Nanobody side chains at a helical surface of a DUF4252 domain protein

The most distinctive residue of this site is a tyrosine, the only aromatic side chain in the patch that the nanobody covers. Around it lie nonpolar side chains from the target's helices, and beyond those come polar and charged residues, several of them positively charged. A binder therefore meets two kinds of surface here: a greasy strip in the middle and a polar, largely basic border. The target is a DUF4252 domain-containing protein from Candidatus Marinimicrobia, and the sequence shown may be one domain of it. Nothing here was measured: the structures and the outcomes alike are computed, and whether any of these designs really binds is unknown.

Target sequence: MKNKRLINLSILLLVLLFSNATQANEFAFFNNVQKVFRTQGLHVSYDHMKFVQEGEKRHFMLTLESRRTDIDRVMLVGFYASGIAIQRTNENVDGVNISLTISRKDDERILISAKTKDILSLLNKKISTNQFVSSKVSWY

Starting nanobody: DVQLQESGGGLVQAGGSLRLSCAASGSLSDFLTVGWWRQAPGKEREFVARIFAGGLTYLADSVKGRFTISIDSAENTLALQMNRLKPEDTAVYYCFAALVDEYWGQGTQVTVSS

Predicted starting complex, target first:
């Protein structure tokens, strides 16, 4: 009875420590995303960033707004920012999904995705920006 | 830490041309944005031109059709070709580069006499 209670308290303490570390990593991730957006004259709030688990795959989700004439830039800022955050925090992210709302057309939404490996290849200059956009980005 | 150094400023008559250059101690291709800003006496620093990743260029409306921005990858320099200069273009011109952090040059003076 005492040993079982002590084991349960130790498990609870480990869960609390892991939960705090996980939340701190998420804030560090989001902060790195915001840093890149800020240098580009853009902003994304924490409420528009989240991790989504689908089976064994974990995705980072960005919800962004863009003018139609600025879609490529906003999308690329999103992927660059996500890649930087992945590298700096070592978060386990299999891909990045961007939900992009077109300004002044609230019903129009574009879903854009790329795999983490391809985003990191872009950051490490293993593939060109044009090659990334044309062959590694999925549009929905 | 990246160091940026501008050159090519000077005095020029209205209607003339000038070419600014910016040398970087690190690779310009490592940045998401590189560009030029300017500050006239008594005014806020204002955007002039930038190159975004993938080669997309953006120019302020006040300089469209007159200024051209480019990168010389071999020399690792950013350039601003300024044509049909006006007295209103008189300012200190700053080189700018950013990804996670922002880096600024010391500035080069451009003076356009009427």
């Amino acid at each position: 009875m005492k040993n079982k209670r002590l084991i349960n308290l130790s498990i609870l303490l480990l869960v609390l420590l892991f939960s705090n570390a996980t939340q701190a990593n998420e804030f560090a991730f989001f902060n790195n995303v915001q840093k890149v957006f800020r240098t580009q004259g853009l902003h994304v709030s924490y409420d528009h960033m989240k991790f989504v688990q689908e089976g064994e795959k974990r995705h980072f989700m960005l919800t962004l707004e863009s003018r139609r004439t600025d879609i490529d830039r906003v999308m690329l800022v999103g992927f660059y920012a996500s890649g930087i955050a992945i590298q700096r925090t070592n978060e386990n992210v299999d891909g990045v999904n961007i939900s992009l709302t077109i300004s002044r057309k609230d019903d129009e939404r574009i879903l854009i995705s790329a795999k983490t490996k391809d985003i990191l290849s872009l950051l490490n200059k293993k593939i060109s920006t044009n090659q990334f956009v044309s062959s590694k980005v999925s549009w929905y | 830490d990246v160091q940026l150094q501008e050159s090519g400023g000077g005095l020029v008559q209205a209607g003339g041309s000038l070419r600014l250059s910016c040398a970087a101690s690190g690779s310009l291709s490592d940045f998401l944005t590189v560009g030029w800003w300017r500050q006239a006496p008594g005014k806020e620093r204002e955007f002039v031109a930038r190159i975004f990743a993938g080669g997309l260029t953006y120019l302020a409306d006040s300089v469209k059709g007159r200024f051209t921005i480019s990168i010389d990858s071999a020399e690792n320099t950013l350039a601003l070709q300024m044509n049909r200069l006006k007295p209103e273009d008189t300012a200190v011109y700053y080189c700018f580069a950013a990804l996670v952090d922002e880096y600024w040059g010391q500035g080069t003076q451009v003076t356009v006499s009427s």

Residues are numbered sequentially along each chain, so the nanobody numbers do not follow an antibody scheme. The tyrosine is Tyr80 of the target. Near it are the target's Val36, Leu76, Val77 and Ile84, along with the polar Thr39 and Gln40. The charged border includes Lys35, Arg73, Arg88 and Lys125, with Asp70 and Asp72 as the acidic exceptions.

In the starting model, the nanobody's CDR1 placed Leu32 against Gln40, Val77 and Tyr80, while Thr33 hydrogen-bonded to Gln40 and Asp30 formed a salt bridge with Lys125. In CDR2, Phe52 lay over Arg73, Leu76 and Val77, and Ala53 touched Tyr80. In CDR3, Leu99 and Val100 both reached Ile84. Each mutant below was compared with the best design so far, called the baseline, which at the outset was this starting nanobody.

Glu102→Gly, in CDR3, was predicted to be harmless, leaving computed binding about where it was, and the baseline stayed as it was. Glu102 had rested against the target's Thr39, and glycine kept only a trace of that contact. The likely inference is that the glutamate's side chain contributed little at this edge of the interface.

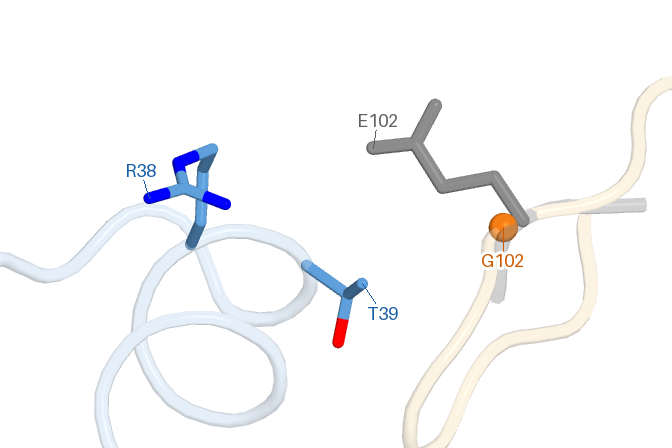
Glu102→Gly beside the target's Arg38 and Thr39, with the old side chain in gray, the new one in orange and the target's residues in blue. Dashes in these pictures mark polar contacts in a single prediction; the description keeps to bonds found in a majority of the models.

Leu32→Arg, in CDR1, was predicted to weaken binding severely, so the mutation was not kept. The leucine had been in contact with the target's Gln40, Val77 and Tyr80. For the arginine mutant the modelling gave no trustworthy placement, so no new contacts can be read. A long, positively charged side chain is probably a poor match for a spot lined largely by nonpolar groups.

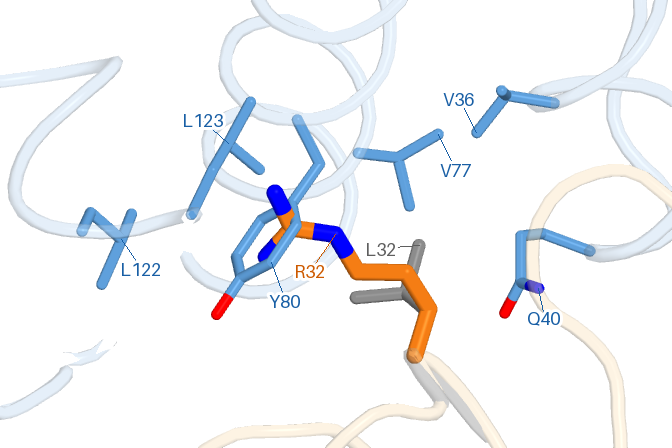
Leu32→Arg, laid onto the earlier design's pose, near the target's Val36, Gln40, Val77, Tyr80, Leu122 and Leu123.

With Asp101→Lys, in CDR3, the modelled interaction got weaker, and the baseline was retained. The contacts say little about why, since both the aspartate and the lysine only grazed the target's Thr39. One possible reason is charge: the mutation turns a negative side chain positive, and the neighbouring Val100 sits against two basic target residues, Lys35 and Arg88.

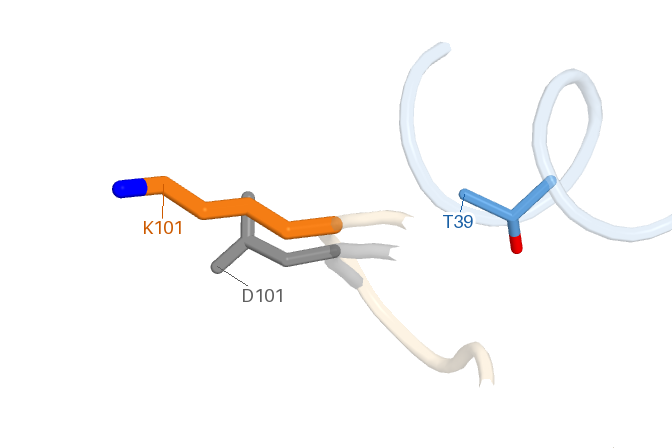
Asp101→Lys near the target's Thr39.

Leu32→Ile was predicted to bind more weakly than the baseline, which again stood. Isoleucine touched the same three target residues as leucine had, Gln40, Val77 and Tyr80, so the contacts do not explain the loss. The two side chains match in size and polarity and differ in branching, which suggests that shape may matter at this position.

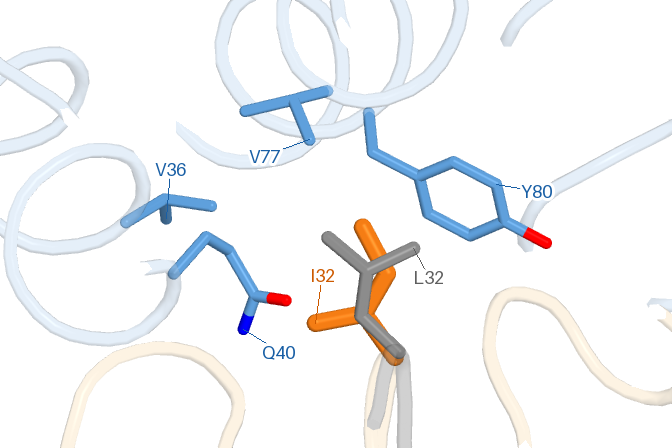
Leu32→Ile with the target's Val36, Gln40, Val77 and Tyr80.

Next to it in CDR1, Thr33→Leu was predicted to be strongly harmful and was not carried forward. Threonine had hydrogen-bonded to the target's Gln40, and the leucine mutant had no reliable modelled pose. A leucine side chain cannot form hydrogen bonds, so the loss of a polar partner for Gln40 is a reasonable inference.

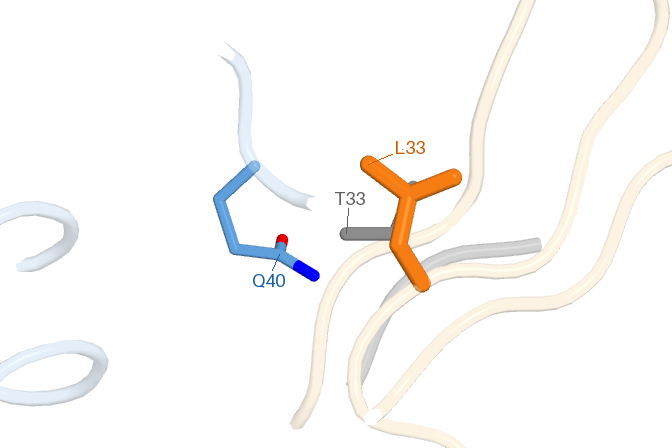
Thr33→Leu beside the target's Gln40.

Computed binding went down with Phe52→Glu, in CDR2, and the baseline was unchanged. The phenylalanine had covered the target's Arg73, Leu76 and Val77. The glutamate stayed against Arg73 and formed a salt bridge with it, but no longer touched the other two. Even with an opposite charge to pair with, an acid may suit this position poorly because nonpolar residues lie so close by.

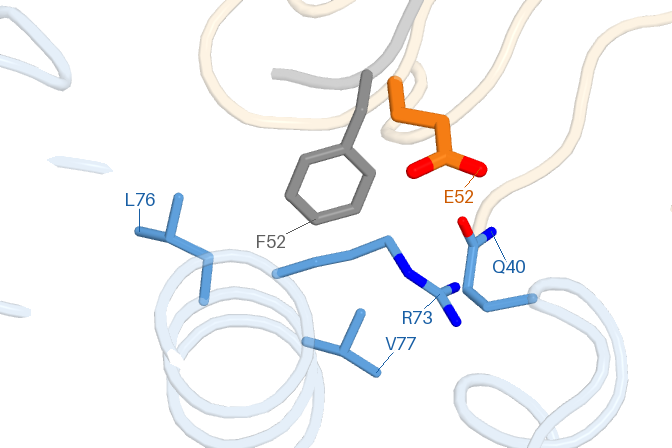
Phe52→Glu with the target's Gln40, Arg73, Leu76 and Val77.

Gly55→Glu, also in CDR2, was predicted to strengthen binding, and this mutant became the new baseline. Glycine had made no steady contact with the target. The glutamate's side chain hydrogen-bonded to the backbone of the target's Thr129 and Asn130 and also lay against Thr129, which Ala53 now touched too. In exchange, Ala98 and Glu102 lost their contacts with Thr39. Glycine has no side chain to offer, so the gain probably comes from reaching a part of the target that had been left uncovered.

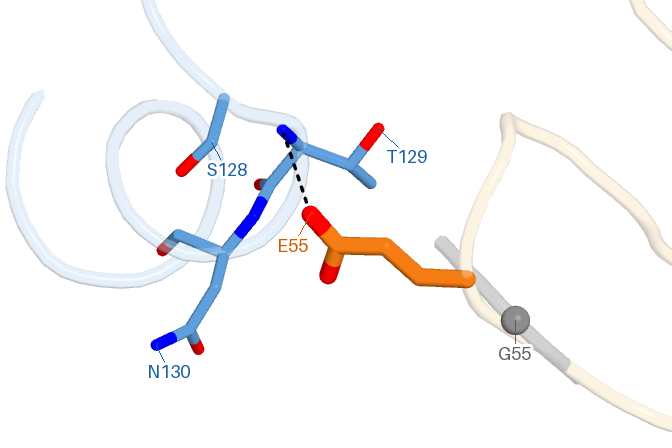
Gly55→Glu with the target's Ser128, Thr129 and Asn130.

Asp30→Asn/Ala98→Gly paired a CDR1 mutation with a CDR3 one, and together they left predicted binding about level with the baseline, which was kept. Asp30 had held a salt bridge with the target's Lys125, whereas asparagine made only marginal contact with it. Ala98 had been only lightly in contact with Thr39 and Gln40, and glycine's backbone hydrogen-bonded to Gln40. Elsewhere, Glu102 regained Thr39 while Val100 lost Ile84. These gains and losses may offset one another, but the pair cannot show what either mutation does alone.

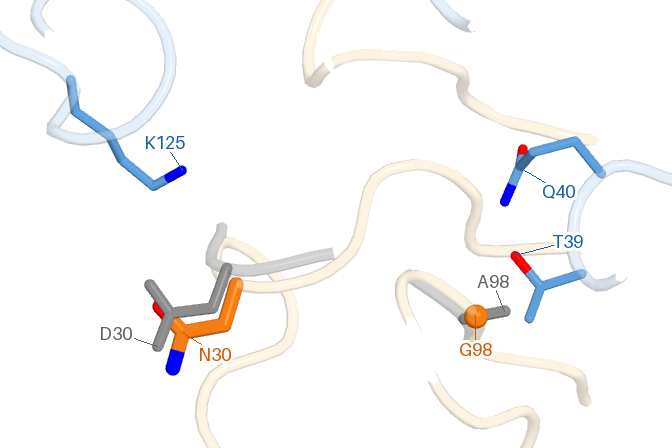
Ala98→Gly and Asp30→Asn with the target's Thr39, Gln40 and Lys125.

Asp30→Gly, made alone, was predicted to bind far more weakly, so Asp30 remained in the baseline. The salt bridge with the target's Lys125 disappeared, and glycine put nothing steady in its place. Ala53 shifted its contact from Thr129 to Tyr80, Val100 lost Ile84, and Glu102 gained Thr39. Glycine removes the charge and the whole polar side chain together. Asparagine removes only the charge, which might be why it seemed tolerable, though that mutant also carried Ala98→Gly.

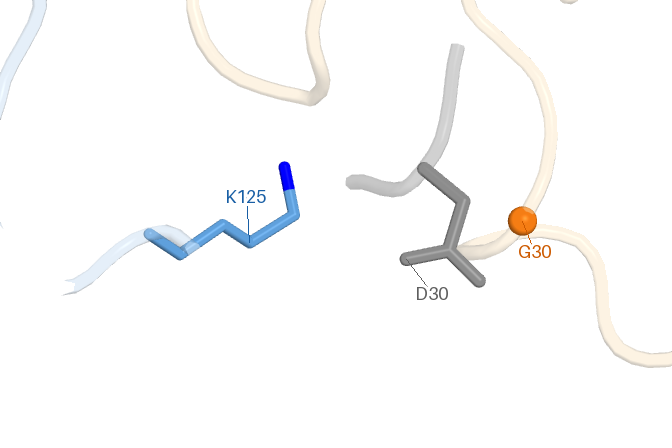
Asp30→Gly beside the target's Lys125.

Thr33→Phe was also predicted to be very harmful, and the threonine stayed. Its hydrogen bond to the target's Gln40 had been part of the baseline, and the phenylalanine mutant could not be placed with any certainty. Like leucine, phenylalanine has a side chain that is nonpolar and cannot hydrogen-bond, and it is bulkier as well, so it probably makes a poor neighbour for Gln40.

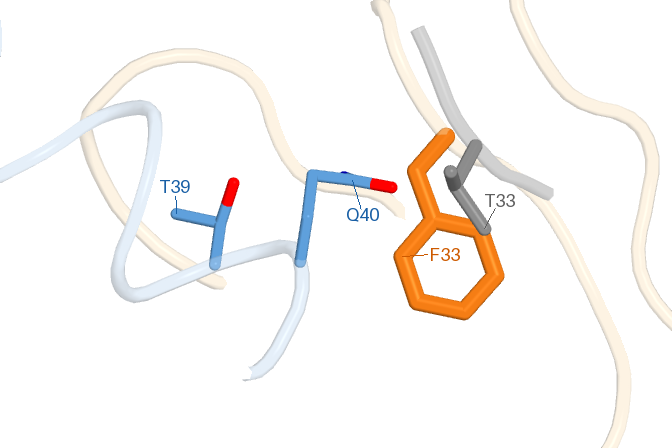
Thr33→Phe with the target's Thr39 and Gln40.

For Ala53→Tyr, in CDR2, the modelled interaction became much weaker, and the baseline held. Alanine had touched the target's Thr129 and hydrogen-bonded to it through its own backbone. Tyrosine turned to Tyr80 and Leu122 instead, with its side chain hydrogen-bonded to the backbone of Leu122, and Glu55 lost its hydrogen bond to the backbone of Asn130. The new contacts look respectable by themselves, so the likely trouble is size: a large side chain here seems to disturb the arrangement around it.

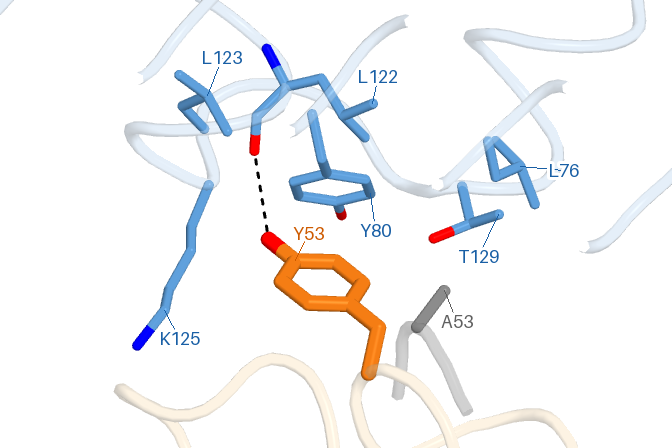
Ala53→Tyr with the target's Leu76, Tyr80, Leu122, Leu123, Lys125 and Thr129.

Leu99→Asp/Asp101→Ile, both in CDR3, gave a mutant with far weaker predicted binding, and neither mutation was kept. Aspartate preserved the backbone hydrogen bond from position 99 to the target's Thr39 but lost leucine's contact with Ile84. At position 101, a faint touch on Thr39 became no steady contact at all. The disturbance spread: Asp30 lost its salt bridge with Lys125, Leu32 lost Val77, and Phe52 left Arg73 for Gln40 and Tyr80, while Ala53 also moved onto Tyr80. An acid facing nonpolar Ile84 is one plausible cause, but the two mutations cannot be separated.

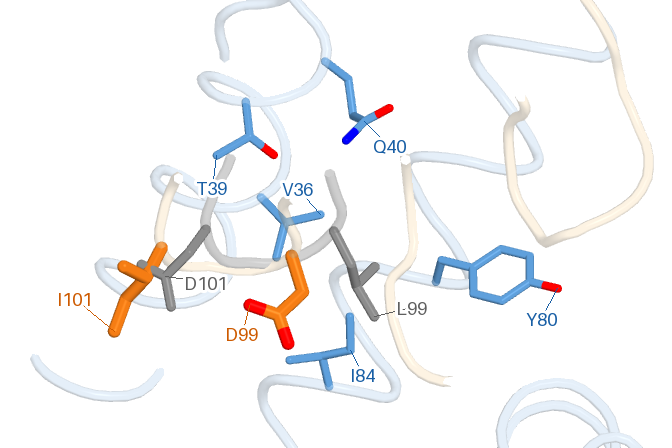
Leu99→Asp and Asp101→Ile with the target's Val36, Thr39, Gln40, Tyr80 and Ile84.

Phe52→Leu was predicted to be helpful, and it joined Gly55→Glu in a new baseline. Leucine kept phenylalanine's contacts with the target's Arg73 and Leu76 but gave up Val77. Its neighbours gained: Ala53 touched Tyr80, Leu56 reached Leu76, and the backbone of Ala98 hydrogen-bonded to Gln40. A smaller side chain that is still nonpolar may leave the surrounding residues more room to settle against the target.

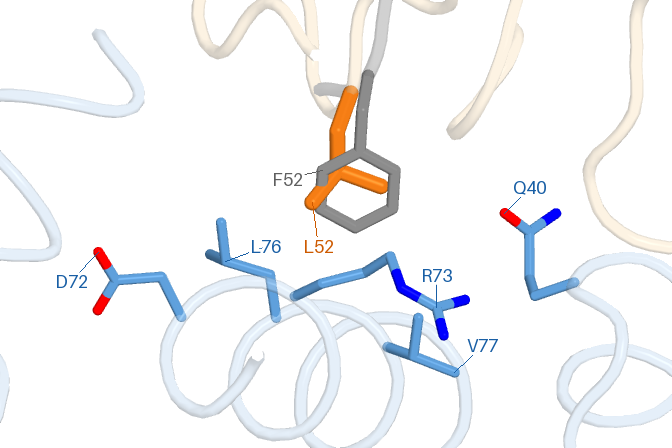
Phe52→Leu with the target's Gln40, Asp72, Arg73, Leu76 and Val77.

Leu52→Val/Leu99→Phe was predicted to bind more tightly than the baseline, so both mutations were carried forward. In CDR2, valine kept the contact with the target's Arg73 but not the one with Leu76. In CDR3, phenylalanine touched Val36, Tyr80 and Ile84, where leucine had reached only Ile84, and the backbone hydrogen bond to Thr39 remained. Asp101 also gained a salt bridge with Lys35. The broader nonpolar contact of the aromatic ring is a plausible source of the improvement, but the mutations came together and their shares are unknown.

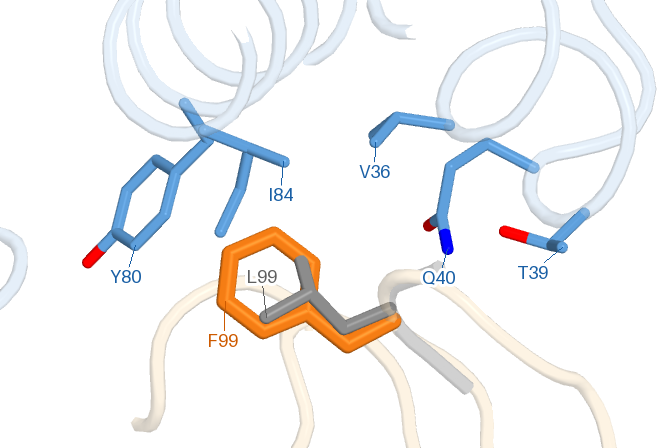
Leu99→Phe with the target's Val36, Thr39, Gln40, Tyr80 and Ile84.

Leu56→Ala, in CDR2, was predicted to weaken binding, and the baseline was left alone. Leucine had lain against the target's Asp72 and Leu76, while alanine kept only a slight contact with Leu76. A new hydrogen bond from the backbone of Ser29 to Lys125 did not make up the difference. Alanine is probably just too short to cover this part of the target.

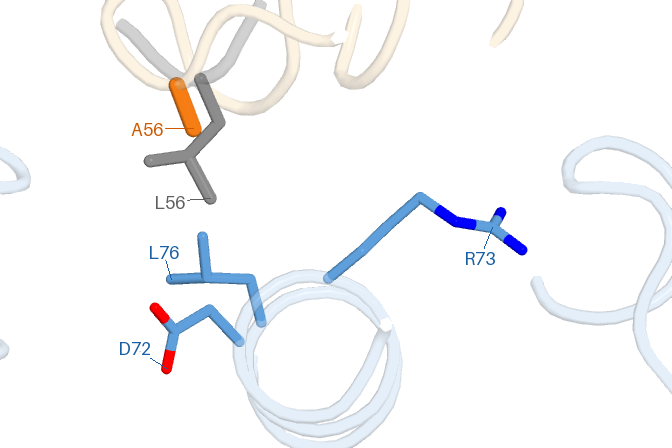
Leu56→Ala with the target's Asp72, Arg73 and Leu76.

Glu55→Leu made almost no difference to computed binding, and the baseline kept its glutamate. That glutamate had touched the target's Thr129 and Asn130 and hydrogen-bonded to Asn130, at both its backbone and its side chain. Leucine lost the hydrogen bonds but still covered both residues, and Leu56 gained a contact with Arg73. Having a side chain long enough to cover this edge may therefore matter more than its polarity.

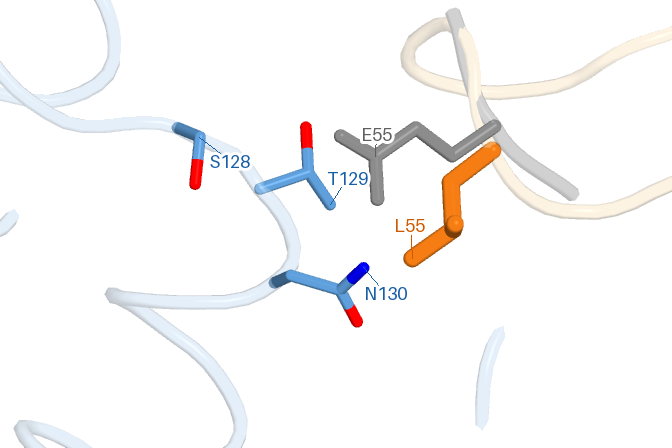
Glu55→Leu with the target's Ser128, Thr129 and Asn130.

Thr33→Gln was predicted to be neutral, neither better nor worse than the baseline, which was not replaced. Glutamine is longer than threonine, yet it too hydrogen-bonded to the target's Gln40. Keeping a polar side chain opposite Gln40 is the likely reason that the change was tolerated.

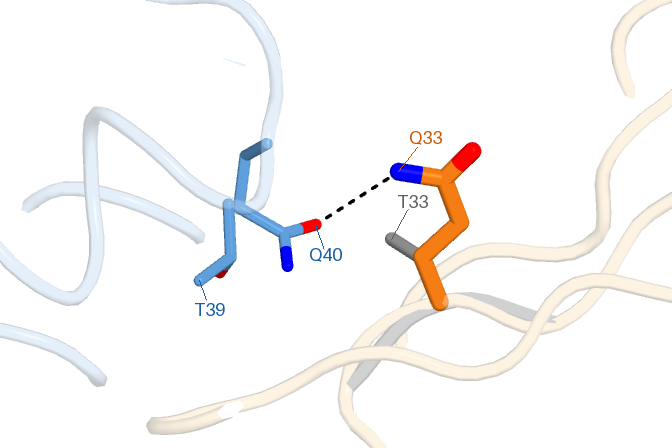
Thr33→Gln with the target's Thr39 and Gln40.

Ala98→Leu, in CDR3, was predicted to be severely damaging and was rejected. In the baseline, the backbone of Ala98 hydrogen-bonded to the target's Gln40. With leucine, the model offered no dependable pose, so the fate of that bond is unknown. The bulk of the larger side chain is the probable problem.

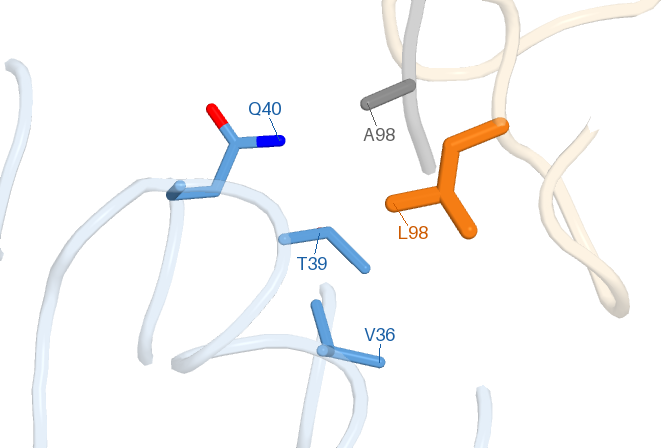
Ala98→Leu with the target's Val36, Thr39 and Gln40.

The best design overall is therefore the baseline that carried Gly55→Glu, Phe52→Val (reached by way of leucine) and Leu99→Phe. It is predicted to bind far more tightly than the starting nanobody, and its modelled interface is a confident one.

Best design: DVQLQESGGGLVQAGGSLRLSCAASGSLSDFLTVGWWRQAPGKEREFVARIVAGELTYLADSVKGRFTISIDSAENTLALQMNRLKPEDTAVYYCFAAFVDEYWGQGTQVTVSS

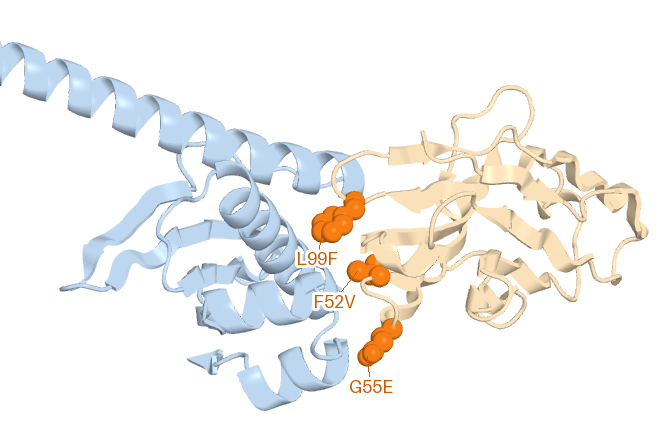
The whole final complex, with the target in pale blue, the binder in pale orange and the side chains that differ from the start shown as orange spheres.

What do the predictions favor against this target? For the greasy strip around the target's Tyr80, they favor nonpolar side chains of the right size. Position 32 does best with leucine: isoleucine was predicted to be worse and arginine much worse. Position 99 appears to suit a large nonpolar side chain, with phenylalanine in the best design and aspartate in a very poor one, although both were tested alongside another mutation. Position 52 favors a smaller nonpolar residue. Leucine improved on phenylalanine by itself, valine's own effect is unproven, and glutamate was unfavorable despite its salt bridge with Arg73. Position 56 needs something longer than alanine, and leucine serves.

Near the target's Gln40, position 33 should stay polar. Threonine and glutamine were predicted to be equivalent, while leucine and phenylalanine were strongly disfavored. Positions 53 and 98 should stay small, since tyrosine at the first and leucine at the second were both predicted to be very harmful.

At the border, position 55 wants a side chain that covers Thr129 and Asn130, and glutamate and leucine appear to do this equally well. An aspartate at position 30 suits Lys125, and glycine there should be avoided; asparagine remains an open question. An aspartate at position 101 is also favored, over lysine at least, and it can pair with Lys35. Position 102 looked tolerant in the starting design. Arg50, Tyr58 and Val100 touch the target in the final model but were never varied, so their importance is untested. Arg50 lies close to the target's Arg73, a pairing of like charges that might be worth relieving.